# A helical minibinder for Cetobacterium phosphonoacetate hydrolase

The target is phosphonoacetate hydrolase from Cetobacterium, or possibly one domain of it.

Target sequence: MSTKKYKEKLSRVGEFGKDLARRSKSKCELCGASKVKLVIYELPPIPKEPDFNNCIFICEECLNKLNNLNKIKENDLRFLENSIWSETPIIKATSISLLTIIKNKFPWAEDVLYNGYVEKQDLENSEKIIF

Starting design, an 86-residue minibinder: NLERLLRQEKNPRIRRRIRELVRRANQAPHLSPLVRRNFLGLLERILSSGDSDEAREKRVEKQEKILDVVIRKADERYERRRRRRQ

The two are predicted to dock like this:
């Protein structure tokens, strides 16, 4: 991909910002923080063409946690207790994916997965996300 | 905030069904506070949404199924723990 095509793709993703702000009600879609800077995060694997439904709108603190999952401490992702209940399908899928990654290390995460309401489609969606 | 939204709800069928769901969630003896709180949050979002009454009724029907499932899971977990202690 040329540098010009790459920058055009990033600009197209940036155009989702207004709709993502509306979808999220201007709050971090993972931890729920309000009145903080929010950034667009494309869930890996990043698609060749921009996909609104593969984007989440999150604060910089959550972004740093997603970029450093190997350094996560027990309580860093406790907000997943709530975000697994999101009515936004990609946020629910992201939450299930993250909980699945950390459940062997943190027993509370396995409890959240068991006690939640996770449908087959939610699991399938979560398995597409590869952190 | 949920009780206020219920008093303001003008559709009597939606109001009645959500009140019953609230009663069931609060009276379920083994439902964890975390699960209860999140479930009640789903009901609040139905009441405060701009969706049509038909769409909201479909959402309520789904919440009835969700509550059935989470109550059953909570009861099963309680029974397994109780047997291990005996």
């Amino acid at each position: 991909m040329s540098t010009k095509k790459y920058k055009e793709k990033l600009s197209r993703v940036g155009e989702f910002g207004k709709d993502l702000a509306r979808r999220s009600k201007s709050k971090c879609e993972l931890c729920g923080a309000s009145k903080v800077k929010l950034v667009i995060y494309e869930l890996p694997p990043i698609p060749k063409e921009p996909d609104f439904n593969n984007c989440i709108f999150i604060c910089e603190e959550c972004l740093n946690k997603l970029n450093n999952l190997n350094k996560i401490k027990e309580n860093d992702l406790r907000f997943l207790e709530n975000s697994i209940w999101s009515e936004t399908p990609i946020i629910k899928a992201t939450s299930i994916s993250l909980l699945t990654i950390i459940k062997n290390k943190f027993p509370w995460a396995e409890d959240v997965l068991y006690n939640g309401y996770v449908e087959k489609q939610d699991l399938e969606n979560s398995e597409k996300i590869i952190f | 905030n949920l009780e206020r939204l219920l008093r303001q709800e003008k559709n009597p069928r939606i109001r009645r069904r959500i009140r019953e769901l609230v009663r069931r969630a609060n009276q379920a003896p083994h439902l964890s506070p975390l699960v209860r709180r999140n479930f009640l949050g789903l009901l609040e979002r139905i009441l405060s949404s701009g969706d049509s009454d038909e769409a909201r009724e479909k959402r309520v029907e789904k919440q009835e199924k969700i509550l059935d499932v989470v109550i059953r899971k909570a009861d099963e977990r309680y029974e397994r723990r109780r047997r291990r202690r005996q």

The target's site comprises E81, N82, W85, D111, Y114 and N115 on helices, and E87, G116, Y117 and E119 in loops. It offers aromatic rings for packing, amides for hydrogen bonds and acidic groups for salt bridges. The binder faces it with helices 3 and 4.

All structures and outcomes here are computed predictions, and real binding may differ. Each variant is made from and compared with the working design, the best so far. Substitutions are always in the binder.

## 1. R13E and I66M

This variant comes out about level with the starting design. Position 13, on helix 2, has no steady target contact with either side chain. On helix 4, I66 rests against the target's Y117, and the longer methionine also reaches target W85. The binder's L42 loses its own contact with W85, so one contact may simply replace another. Neither substitution is kept.

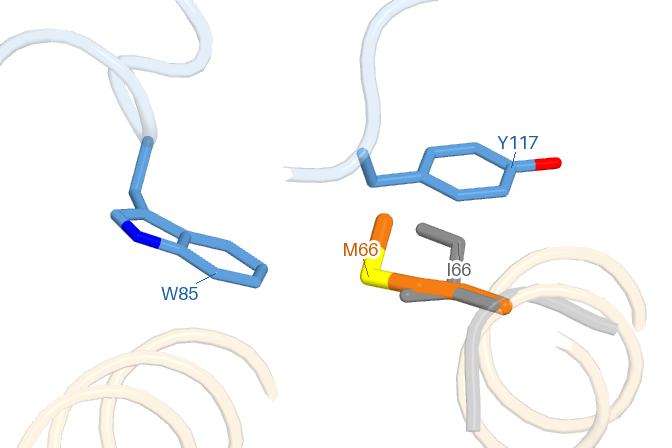
I66M beside target W85 and Y117, with the old side chain in gray, the new one in orange and target residues in blue. Throughout, dashed lines are the polar contacts of just the one model drawn; a bond that most other predictions lack is treated as absent in the text.

## 2. R15A and I66M

The prediction is essentially unchanged. Position 15, on helix 2, lies outside the interface before and after. M66 again spans target W85 and Y117, while binder L42 leaves W85. Hydrogen bonds from binder N38 to the target's E81 backbone and from binder R80 to target Y114 also disappear, at no evident net cost. The starting design stays.

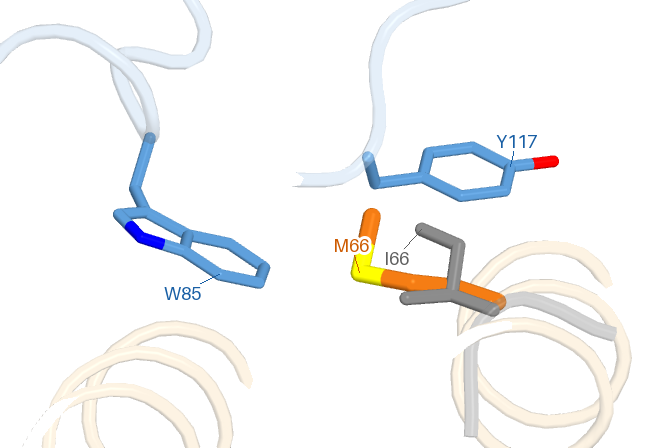
I66M with the target's W85 and Y117.

## 3. R45D and I66M

This pair is expected to be a weaker binder and is dropped. R45, on helix 3, forms a salt bridge with target E87, whereas aspartate puts a negative charge beside that glutamate. M66 packs as before, and the lost contacts of binder N38 and L42 were also lost in variant 2. Charge repulsion is therefore the likely cause.

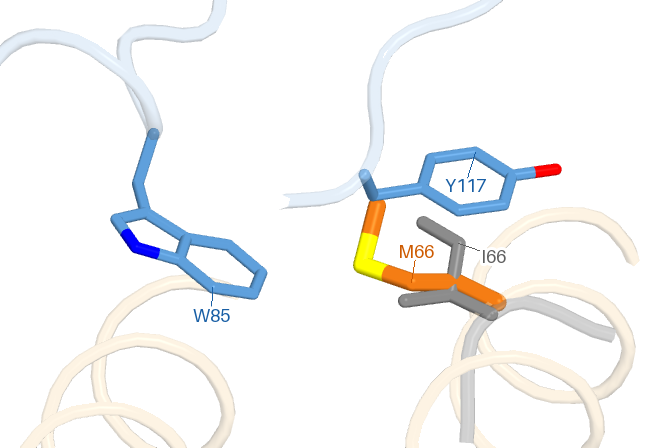
I66M in this variant, next to target W85 and Y117.

## 4. K62Y and R77Q

The variant falls far behind in the prediction. On helix 4 of the working design, K62 forms a salt bridge with target E119, and R77 forms one with target D111 while hydrogen bonding to N115. Both replacements are neutral, so losing two charge pairs is a plausible explanation. The variant cannot be placed reliably on the target, leaving its new contacts unknown.

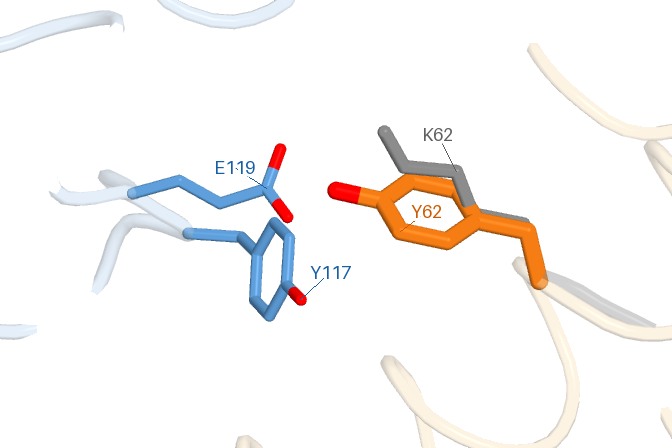
K62Y laid onto the working design's pose, near target Y117 and E119.

## 5. L34I and E79A

This variant comes out ahead in the prediction. On helix 3, isoleucine at 34 lies against target E81, as leucine does. Position 79, on helix 4, has no steady target contact in either form, and binder N38 loses its hydrogen bond to the E81 backbone.

These contacts do not explain the gain. Alanine favors helices, and shedding a negative charge may suit an acidic site, but neither substitution is tested alone. Both enter the working design.

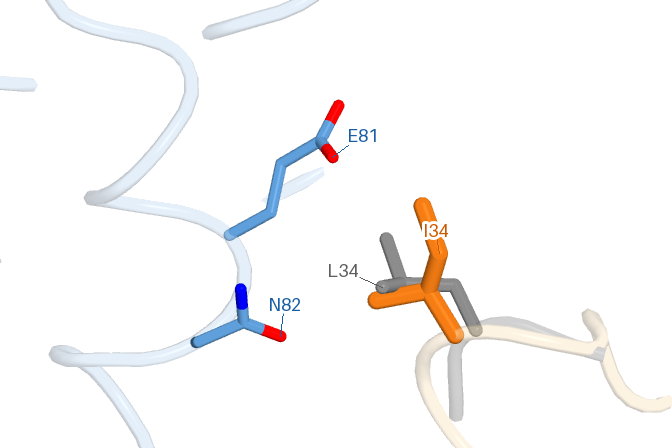
L34I beside target E81 and N82.

## 6. V35H and L42N

A much weaker binder is expected, and the pair is discarded. Both original residues supply nonpolar packing from helix 3: V35 against target W85 and N115, and L42 against W85 and E87. The variant has no dependable modelled arrangement, but polar replacements probably cover the tryptophan ring poorly.

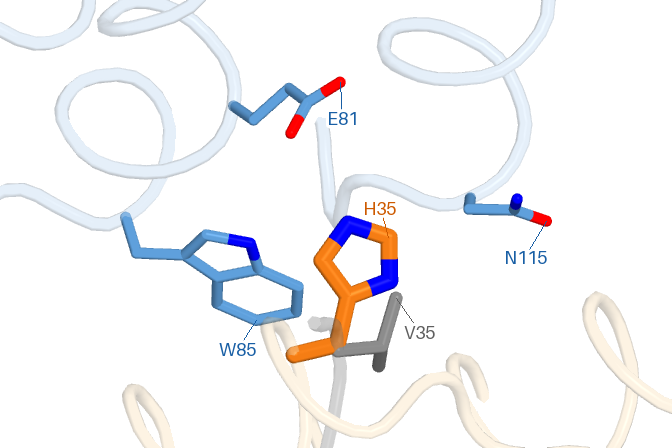
V35H with target E81, W85 and N115.

## 7. I34R and V35H

This variant also lands far behind in the prediction, with its position on the target uncertain. A long, charged arginine replaces the isoleucine that touches target E81, and histidine again replaces the valine beside target W85. Any attraction between arginine and E81 is evidently insufficient. V35H is common to both setbacks, which casts suspicion on it without isolating its effect.

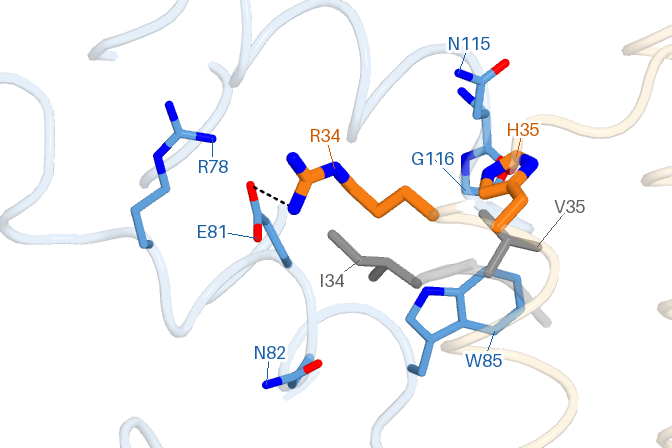
V35H and I34R among target R78, E81, N82, W85, N115 and G116.

## 8. N38T and V69I

The prediction points to a much weaker binder and gives no trustworthy complex. N38, on helix 3, hydrogen bonds to target N82 and lies against W85, while V69, on helix 4, touches target Y117. Threonine may lack the amide's reach, and isoleucine may crowd the tyrosine. Either modest change could be responsible.

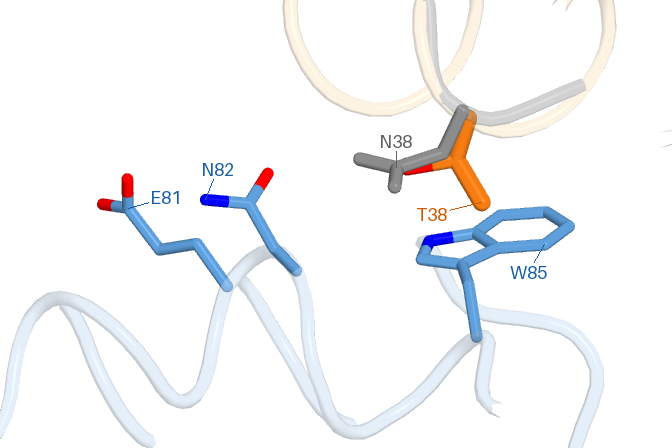
N38T superimposed on the working design's pose, with target E81, N82 and W85.

## 9. N38Y and R77Y

The variant trails by a wide margin in the prediction. It gives up the amide that bonds to target N82, along with the arginine that pairs with target D111 and leans on Y114. No new contacts can be trusted, but a bulky ring may not fit at 38, and tyrosine at 77 cannot form a salt bridge.

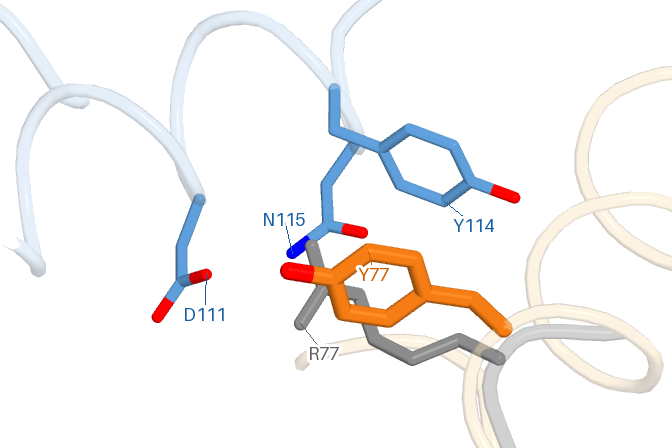
R77Y laid onto the working design's pose, near target D111, Y114 and N115.

## 10. R45F and K73P

This pair is expected to bind far more weakly, and its placement is unresolved. Phenylalanine removes the salt bridge to target E87. K73, on helix 4, hydrogen bonds to the backbone of target Y114 and G116 and rests against Y114. Proline cannot donate those bonds and tends to break helices, so both the contacts and the fold may suffer.

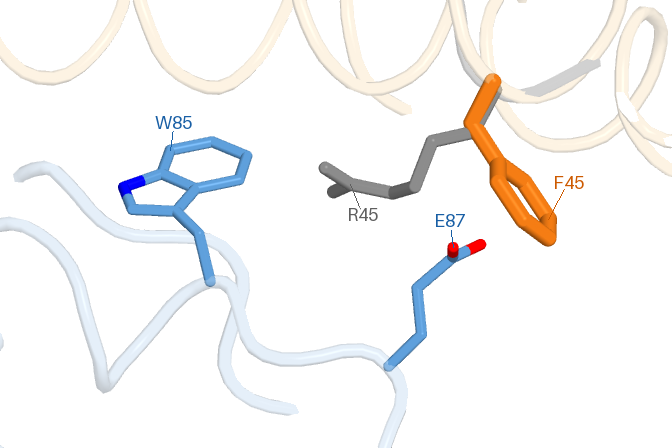
R45F overlaid on the working design's pose, beside target W85 and E87.

## 11. R45Y and V70N

Again the variant comes out far behind, without a reliable predicted complex. Tyrosine at 45 trades the charge facing target E87 for a large ring. V70, on helix 4, only grazes target W85, N115 and G116, but asparagine is more polar and less favorable in a helix. The two effects cannot be separated, and variant 5 remains the working design.

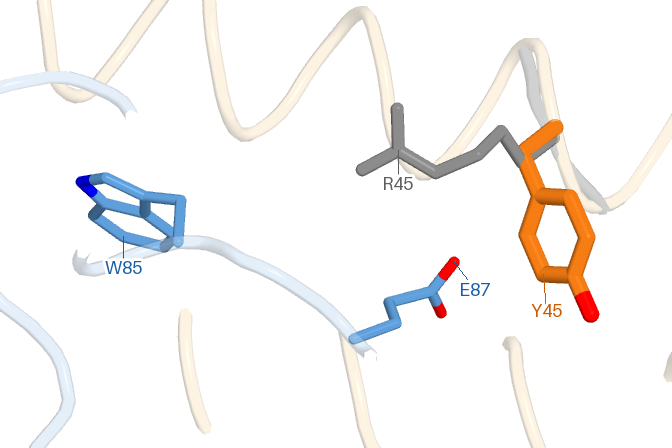
R45Y placed on the working design's pose, with target W85 and E87.

## 12. R45N and R77K

This variant is expected to be a stronger binder. N45 makes a hydrogen bond to target E87 in place of the salt bridge. K77 keeps the salt bridge to target D111 but lacks arginine's contact with Y114.

Position 45 thus seems not to need a positive charge. A compact, neutral donor can serve, whereas the variants carrying aspartate or aromatic rings there fall behind. The contacts do not reveal which substitution brings the gain. Both join L34I and E79A in the working design.

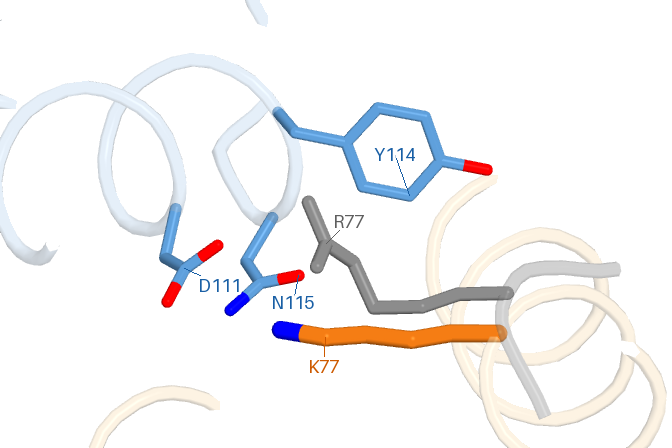
R77K with target D111, Y114 and N115.

## 13. G50D and K77Q

The prediction barely moves, and neither substitution is kept. Position 50, in a loop, makes no steady target contact either way. Q77 exchanges the salt bridge to target D111 for packing against Y114 and a hydrogen bond to N115, while binder K73 loses its bond to the target's G116 backbone. Glutamine's acceptability here suggests that K62Y is the larger problem in variant 4, although the backgrounds differ.

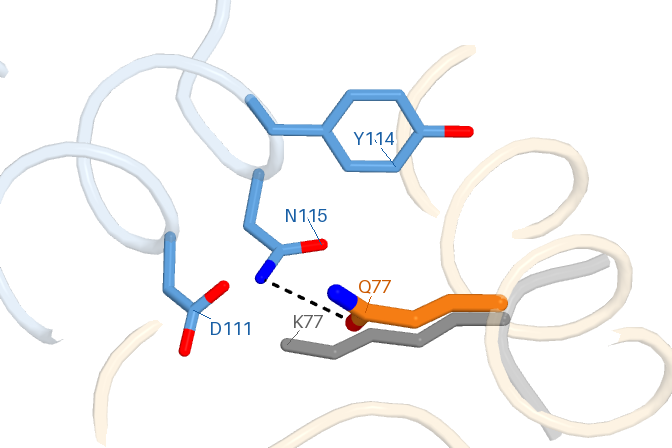
K77Q beside target D111, Y114 and N115.

## 14. K62Y and Q63F

A far weaker binder is predicted. Y62 lies against target Y117 and E119 and hydrogen bonds to E119, but the salt bridge is gone. Next door on helix 4, Q63 has no steady target contact, and F63 only brushes target E87. Both variants containing K62Y fare badly, suggesting that the charge matters more than added packing, though F63 may contribute.

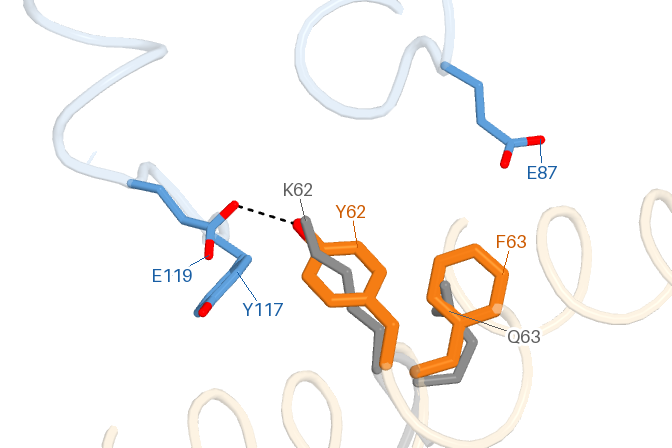
K62Y and Q63F with target E87, Y117 and E119.

## 15. R15A and R37K

This variant roughly ties with the working design and is not adopted. Position 15 remains outside the interface. On helix 3, R37 hydrogen bonds to target N82, which lysine scarcely reaches, while binder I66 gains contact with target W85. The bond from position 37 appears dispensable.

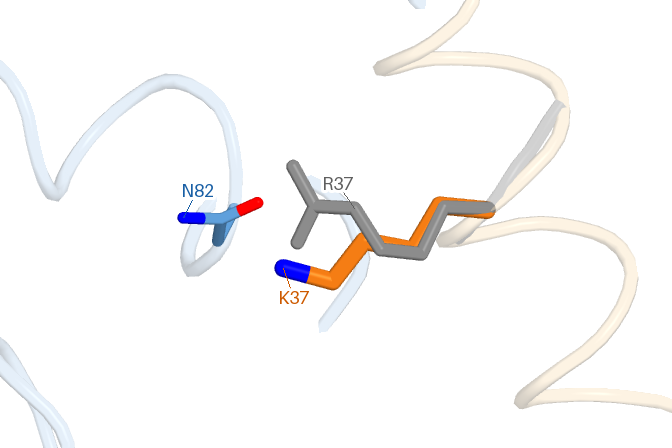
R37K next to target N82.

## 16. R4A and K77Q

Predicted binding stays about the same, so the working design stands. Position 4, on helix 1, has no steady target contact before or after. Q77 replaces the salt bridge with hydrogen bonds to target D111 and N115 and packing against Y114. Binder K73 again loses its bond to target G116, and the gains and losses may balance.

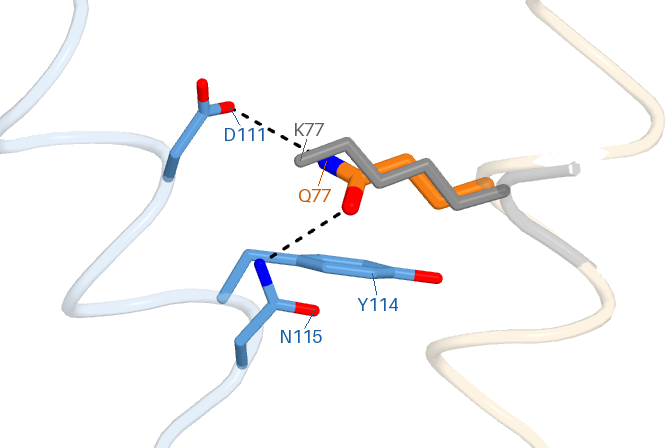
K77Q in this variant, with target D111, Y114 and N115.

## 17. R37K and I66M

The pair comes out about even in the prediction and is not carried forward. K37 loses arginine's hydrogen bond to target N82, M66 touches target W85 as well as Y117, and binder K73 loses its bond to target G116. Once more, methionine's extra reach brings no evident benefit.

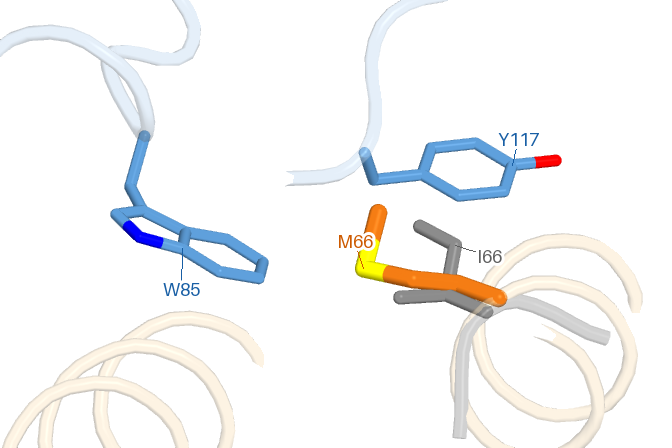
I66M alongside target W85 and Y117.

## What this target wants from a binder

The best design overall is variant 12, carrying L34I, R45N, R77K and E79A. It is expected to be a stronger binder than the starting design, and its interface is predicted with confidence.

Final sequence: NLERLLRQEKNPRIRRRIRELVRRANQAPHLSPIVRRNFLGLLENILSSGDSDEAREKRVEKQEKILDVVIRKADEKYARRRRRRQ

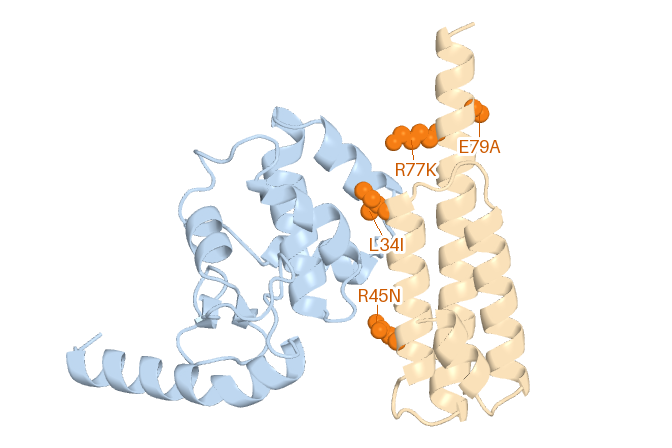
The final complex, with the target in pale blue, the binder in pale orange and side chains that differ from the start as orange spheres.

On binder helix 3, the predictions favor aliphatic side chains: I34 against target E81, and V35 and L42 against target W85. Compact amides suit the polar contacts, with N38 bonding to target N82 and N45 to target E87.

On helix 4, they favor nonpolar I66 and V69 against target Y117, flanked by positive side chains. Binder R59, K62 and K77 pair with target E87, E119 and D111 respectively, and K73 bonds to the target's backbone at Y114 and G116. R59 is never varied, so its importance is untested. There is room for lysine at binder position 37, methionine at 66 and glutamine at 77.

The predictions argue against an acid or aromatic ring at binder position 45, tyrosine at 62, polar residues at 34, 35, 42 or 70, replacing N38, enlarging V69, and proline at 73. Because every substitution is tested with a partner, each of these cautions remains an inference.